# Shaping a nanobody against a CUB domain-containing protein

The target is a CUB domain-containing protein from Panpulmonata.

Target sequence: MSCTDLWPIALSVFIIVSSPVFCKGKTNGRVIQTLEDEIGAENFTYYKLHRSGALRLELKSLLGDVDIYVSTEVQHPDYSNYDLKSETCGLDVIQIPSTMSRPVYIALFGHPNYLLSKYRLSTLEVEEPALDDYEILVDKYE

Starting nanobody: EVQLVESGGGLVQAGGSLRLSCVASGITISDESFAWYRQPPGNERDWVATIGRRRPFYADSVKGRFTVSRDNAKNTLYLQMNSLEPEDTATYYCWDTSTNIWGQGTLVTVSS

Computed backbone of the complex, before any changes:
């Protein structure tokens, strides 16, 4: 089973089953920012998350496979230096509680088995929505 | 093969406490990030807590009441749940973020 099939199948089945009968908890997962980019094998791309409040990061591997590592203390997280990580196939999820300090440093890592990977990184608000949700919440940096 | 087995669920009165266990096999928990999720009856799974590499993180709804920990010698994760409320009624799952492996779940029922 390829990485792209494991996470989408499990999450899709769970989401589909939950979505039709979903109650209040899921309604607070509104998407407030989405970005897409490409990343080569074994390369890192870094983002900062500035917005406070409880958030969820969703990293969808559109092509290949991309992993995510986050930290509030390490500006360039990696597979050895992180607070939270997700290395699943297809869709990676990081839950960012309101008590986690900002900025949150985010590292995306292109899986070595894929010469090129393409991803979508979405930031979702998991509490009541803010009035001005259109501003950029995540900045790419070096 | 990687397996996660939850236990410790049961019926408890509001205000009571329970400790859930998640025994891992086929993977060493000391190097991993694990999460607890819960699925209330008729609803989708909600995130509860994550035991990160350096420190734990909690959903706002459980902060101060729930505590995650690990025992590396027993390859076991724990969720200590205090001051339980009826809203905490759910099937609780542990989940490994690297392998996308879920346990079978353990039911917690909190009666008023």
């Amino acid at each position: 089973m390829s990485c792209t099939d494991l996470w989408p199948i499990a999450l899709s089945v769970f989401i589909i089953v939950s979505s039709p009968v979903f109650c209040k908890g899921k309604t607070n997962g509104r998407v407030i920012q989405t970005l897409e980019d490409e990343i080569g094998a074994e390369n890192f791309t870094y983002y900062k998350l500035h917005r406070s409040g409880a958030l969820r990061l969703e990293l969808k591997s559109l092509l290949g496979d991309v992993d995510i590592y986050v930290s509030t203390e390490v500006q360039h997280p990696d597979y050895s230096n992180y607070d939270l990580k997700s290395e699943t196939c297809g869709l990676d999820v990081i839950q960012i509680p309101s008590t986690m300090s900002r900025p949150v440093y985010i590292a995306l890592f292109g899986h070595p088995n894929y010469l090129l990977s393409k991803y979508r990184l979405s930031t979702l608000e998991v509490e009541e929505p803010a009035l001005d949700d259109y501003e950029i919440l995540v900045d790419k940096y070096e | 093969e990687v397996q996660l087995v939850e236990s410790g669920g049961g019926l408890v009165q509001a205000g009571g406490s329970l400790r859930l266990s998640c025994v891992a096999s086929g993977i060493t928990i000391s190097d991993e990030s694990f999460a607890w999720y819960r699925q209330p009856p008729g609803n989708e799974r909600d995130w509860v807590a994550t035991i990160g590499r350096r420190r734990p993180f909690y959903a706002d709804s459980v902060k101060g009441r729930f505590t995650v920990s690990r025992d590396n010698a027993k390859n076991t994760l724990y969720l200590q749940m205090n001051s339980l409320e009826p809203e905490d009624t759910a099937t609780y799952y542990c989940w490994d973020t690297s392998t996308n492996i879920w346990g079978q779940g353990t039911l917690v029922t909190v009666s008023s």

All structures and binding effects described here are predicted by computation, and none has been measured in a laboratory.

## CDR2 and the surface around target D83

Round 1 makes F57I in the starting nanobody, our first reference. F57, in CDR2, rests against target D83, L84, P97 and M100. Predicted affinity falls, and the mutation is dropped. The variant has no reliable modelled pose, but a compact, branched isoleucine probably cannot cover this largely hydrophobic patch as a ring does.

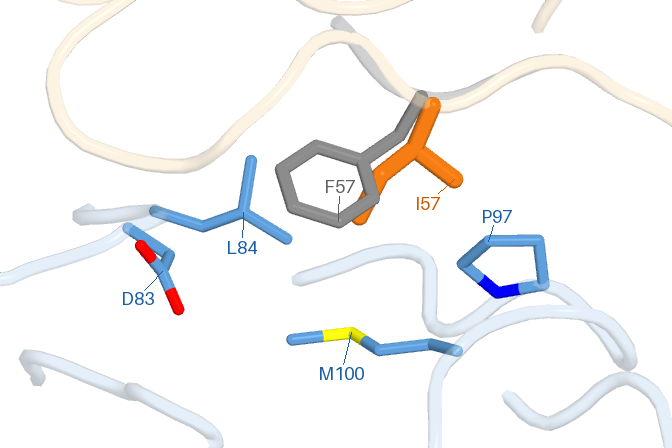
F57I laid onto the reference pose, with the old side chain gray, the new one orange and target D83, L84, P97 and M100 blue. Throughout, dashed lines are the polar contacts of just the one model drawn; the description keeps to bonds found in a majority of the models.

Round 2 tries R55Y, replacing a CDR2 arginine that hydrogen-bonds to target T72 and forms salt bridges with E73 and D83. The variant underperforms in silico, so R55 stays. Its placement is uncertain, though losing a positive charge beside acidic residues is a plausible cost.

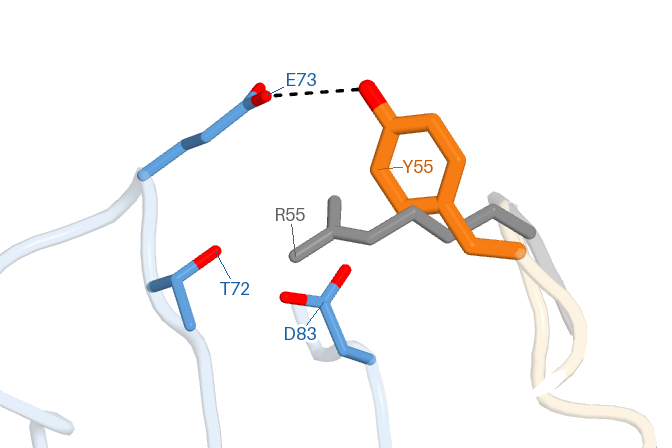
R55Y beside target T72, E73 and D83.

## CDR3 and the target's strands

In round 3, T97M changes a CDR3 threonine that hydrogen-bonds to the backbone of target K85 and pairs, backbone to backbone, with E87. Predicted affinity is about unchanged, and the reference keeps T97. The pose shifts, with methionine lying against target L84 and I94. Binder S33 and Y58 gain hydrogen bonds, while binder E32 loses its salt bridge to target K85 and some packing goes too. The gains and losses may cancel.

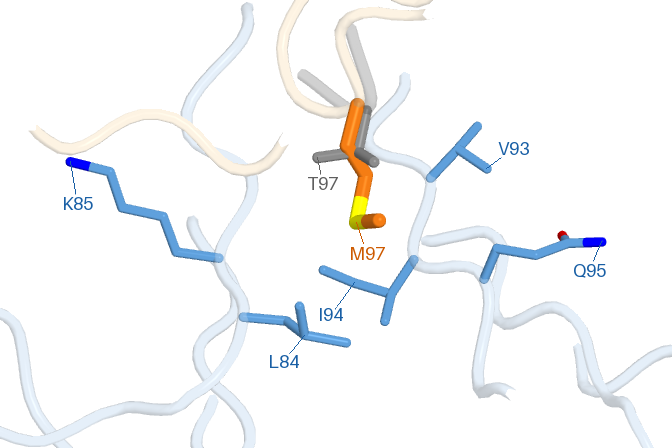
T97M near target L84, K85, V93, I94 and Q95, with the old binder laid onto the new pose.

## CDR1 and CDR2 along target Y82 to L84

Round 4 introduces G52A at a CDR2 glycine that only grazes target D83 and L84. The result is a predicted loss, and glycine stays. No dependable pose emerges; there may be little room for a methyl group, or the loop may need glycine's backbone freedom.

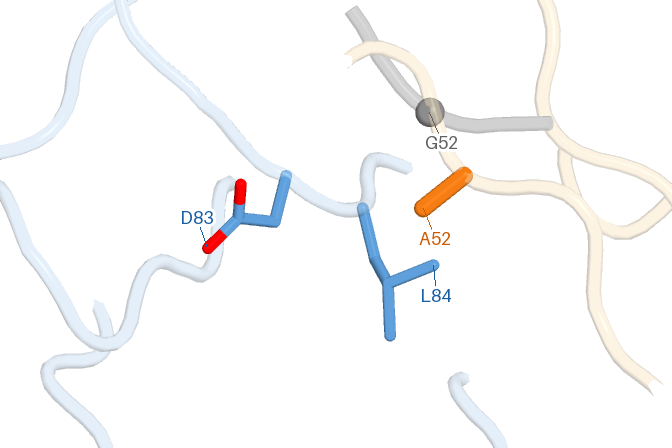
G52A next to target D83 and L84.

Round 5 moves to CDR1 with D31S. The aspartate makes a backbone hydrogen bond to target Y82. Predicted binding holds about level, leaving the reference as it is. The new contacts cannot be assigned, but a bond made through the backbone may depend little on the side chain.

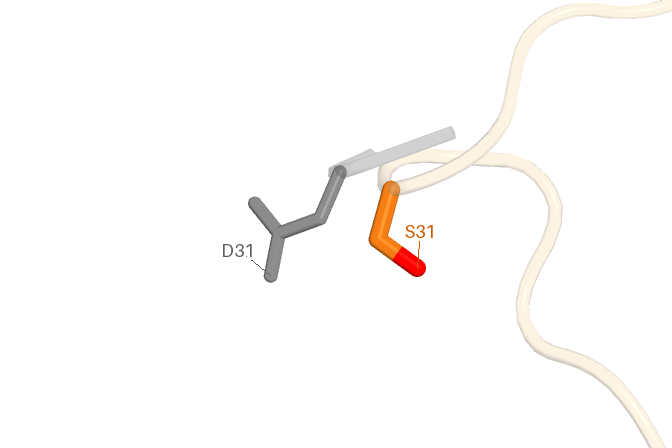
D31S, with no target residue near enough to be drawn.

Round 6 tests F57V, again replacing the ring that meets target D83, L84, P97 and M100. This variant is predicted to bind more weakly and is set aside. Its pose is unresolved, but the result echoes isoleucine and suggests that hydrophobicity without breadth is insufficient here.

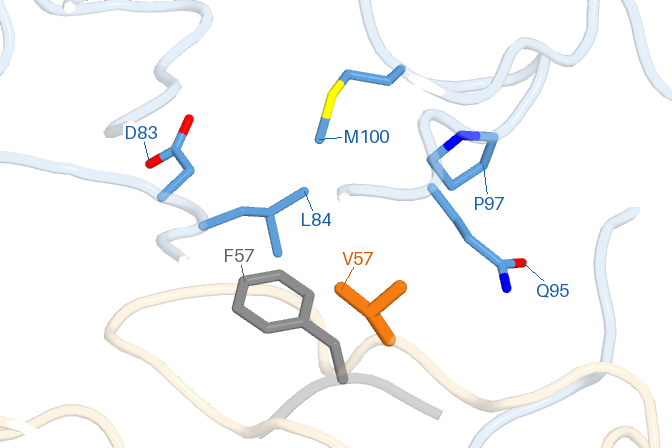
F57V among target D83, L84, Q95, P97 and M100.

With G52S, round 7 revisits the glycine at the edge of target D83 and L84. Predicted affinity falls, so G52 remains. There is no trustworthy pose to inspect. Since both alanine and serine lose ground, the likely trouble is having a side chain at all.

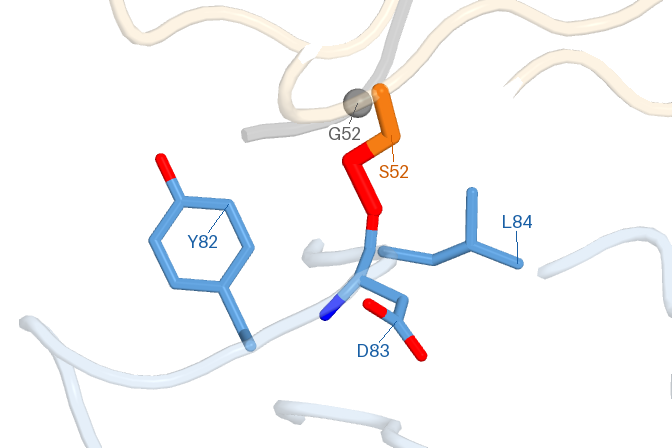
G52S beside target Y82, D83 and L84.

Round 8 makes F57W, exchanging the phenylalanine that lies over target D83, L84, P97 and M100. The variant outperforms the reference in silico and takes its place. Tryptophan contacts target D83, P97 and M100 in a shifted pose. Binder T50 now reaches target P97, binder W95 meets target Q95, and binder Y58 makes a backbone hydrogen bond to target T99. In exchange, binder E32, W47 and D60 lose their links to target K85, Q95 and S98, respectively. Taken with isoleucine and valine, this suggests that the patch prefers a broad aromatic face.

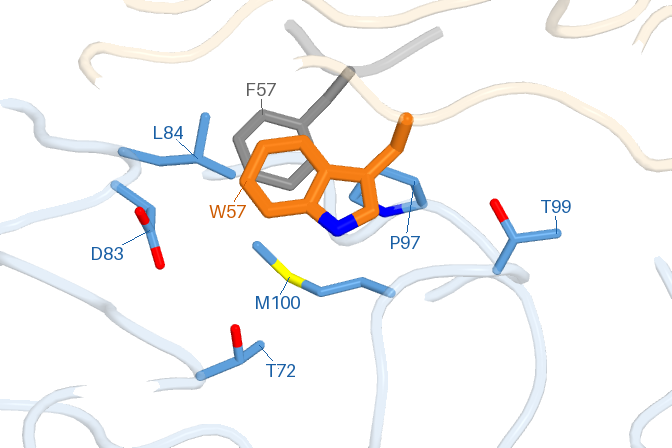
F57W with target T72, D83, L84, P97, T99 and M100.

Round 9 combines G52P/R55E. In the new reference, G52 only brushes target D83 and L84, and R55 has just marginal contact with target E73 and D83. The predicted loss is large, and both are discarded. The variant cannot be placed with confidence. Proline may distort the loop, and glutamate may be repelled by the acidic surface, but their effects cannot be separated.

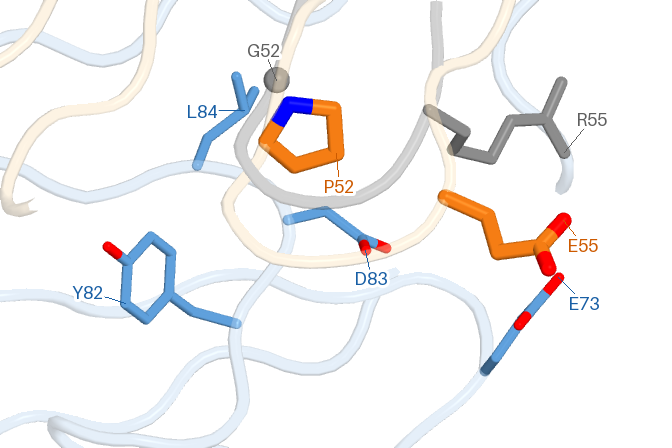
G52P/R55E near target E73, Y82, D83 and L84.

## The ends of CDR2 and the target's P97 loop

Round 10 applies Y58G to a tyrosine whose backbone hydrogen-bonds to target T99. Predicted affinity falls sharply, and Y58 stays. No reliable pose results, and the old contact does not explain the loss, since glycine could make the same bond. The ring may support the nanobody's own structure, which glycine would loosen.

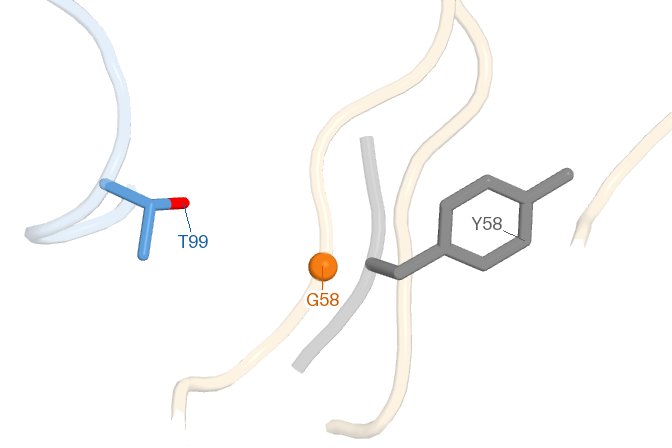
Y58G beside target T99.

In round 11, T50F replaces a small residue that sits against target P97. The variant underperforms by a wide margin in silico and is rejected. Its contacts are uncertain, but a phenyl ring may be too bulky for a space that threonine already fills.

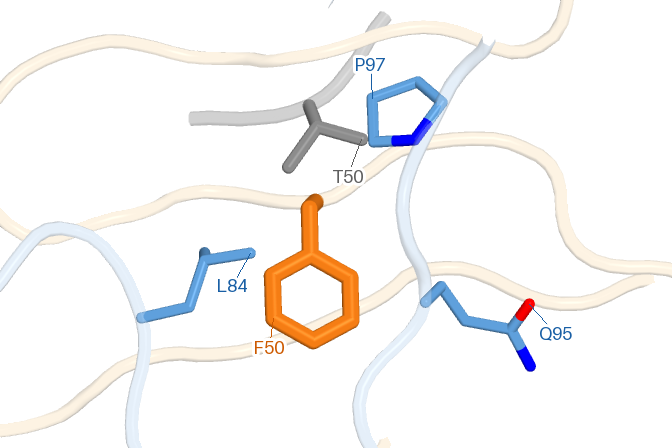
T50F near target L84, Q95 and P97.

## Across the target's S80 to Q95 surface

Round 12 pairs F34L/R53K. F34, in CDR1, has no lasting target contact. R53, in CDR2, hydrogen-bonds to the backbone of target S80, leans on Y82 and pairs its backbone with that of D83. Predicted affinity rises, and both mutations join the reference. Lysine, also long and positive, keeps the same interactions, while L34 makes no steady contact. The contacts therefore do not explain the gain, and neither mutation can claim it alone.

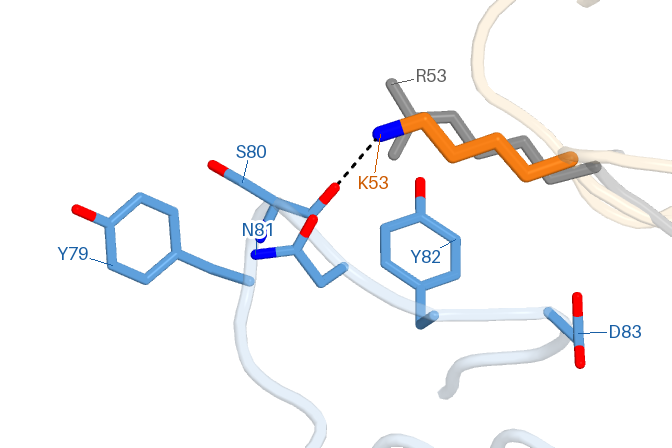
R53K alongside target Y79, S80, N81, Y82 and D83.

Round 13 makes T97Q in CDR3, where threonine now only skims target K85, S86 and V93. The modelled interface improves, and Q97 is carried forward. Glutamine lies against target I94 and hydrogen-bonds to the backbone of Q95. Its extra length probably spans a gap that threonine leaves open.

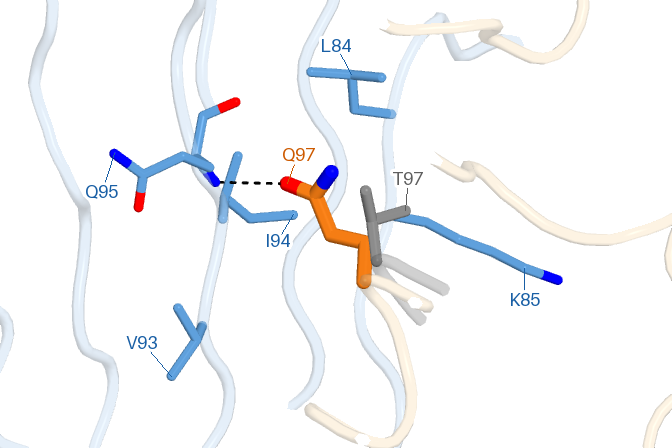
T97Q with target L84, K85, V93, I94 and Q95.

Round 14 tries S33W. This CDR1 serine hydrogen-bonds to the backbone of target D83 and touches L84. The variant is predicted to bind far more weakly, so serine stays. No convincing pose is found. Tryptophan removes the hydroxyl and likely crowds a close approach to the target's strand.

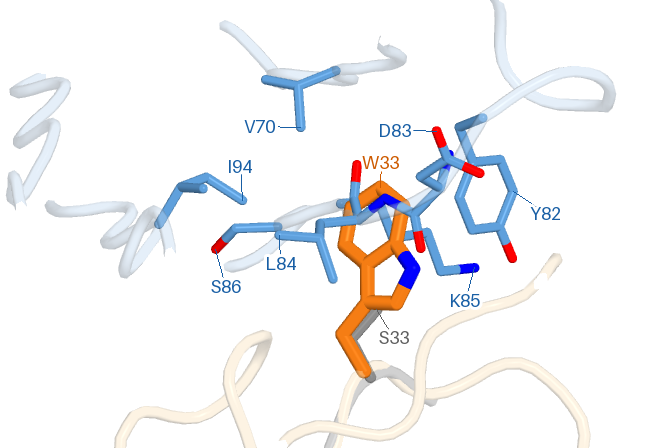
S33W laid onto the reference pose, with target V70, Y82, D83, L84, K85, S86 and I94.

Round 15 brings K53L/P56T to CDR2. K53 engages target S80, Y82 and D83, while P56 has no consistent target contact. A large predicted loss follows, and neither is kept. Leucine retains the Y82 contact and the backbone pairing with D83 but loses the hydrogen bond to S80. New contacts from binder D31, R55 and W57 do not compensate. The missing bond and charge could be responsible, as could the loss of proline's rigidity.

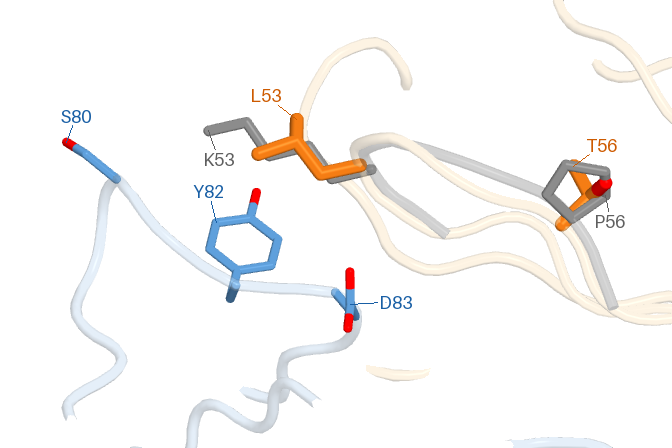
K53L/P56T near target S80, Y82 and D83.

In round 16, Q97M replaces the glutamine that touches target I94 and bonds to the backbone of Q95. This brings a predicted gain and a new reference. Methionine gives up the hydrogen bond but nestles against target L84, I94 and Q95, and binder W57 also reaches L84. A flexible nonpolar chain seems to suit this hydrophobic spot. Methionine made little difference in round 3, so its value probably depends on the mutations adopted since.

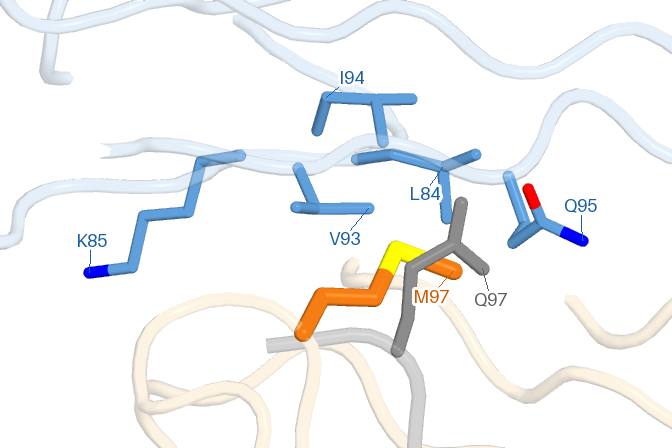
Q97M among target L84, K85, V93, I94 and Q95.

Round 17 tests D31Y/R54H. D31 now makes a backbone hydrogen bond to target K85, while R54, in CDR2, hydrogen-bonds to target N81 and the backbone of Y82. The modelled interface deteriorates, and the reference stands. Y31 makes its backbone bond to target Y82 instead, and H54 scarcely reaches Y82 and D83, although binder R55 regains a salt bridge with D83. Losing the hydrogen bonds of R54 is a plausible cause, but the tyrosine may contribute.

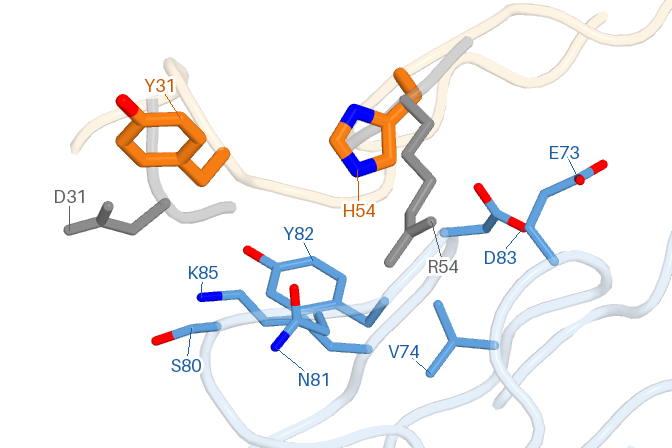
D31Y/R54H with target E73, V74, S80, N81, Y82, D83 and K85.

## The interface as a whole

The best design comes from round 16 and carries F34L/R53K/F57W/T97M. It is predicted to bind far more tightly than the starting nanobody, and its interface is modelled with confidence.

Final nanobody: EVQLVESGGGLVQAGGSLRLSCVASGITISDESLAWYRQPPGNERDWVATIGKRRPWYADSVKGRFTVSRDNAKNTLYLQMNSLEPEDTATYYCWDMSTNIWGQGTLVTVSS

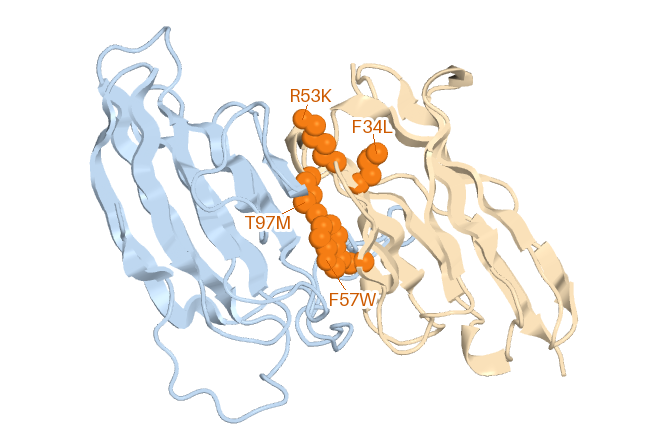
The final complex, with the target pale blue, the binder pale orange and side chains that differ from the start as orange spheres.

The predictions favor a binder that covers the hydrophobic surface formed by target L84, I94, P97 and M100. That calls for a broad aromatic at binder position 57, with tryptophan the best tried, and alongside it a long, flexible residue at 97, preferably methionine. Binder W47 and T50 add packing against target P97, and W95 against target V93 and Q95.

Along target S80 to D83, the favored designs have long, positive hydrogen-bond donors at binder positions 53 and 54, though these were only changed in paired mutations. The predictions also favor keeping the binder's G52, R55 and Y58, and small side chains at 33 and 50. They argue against bulky rings at those two positions, smaller aliphatic residues at 57, added side chains at 52 and stripping positive charge from CDR2.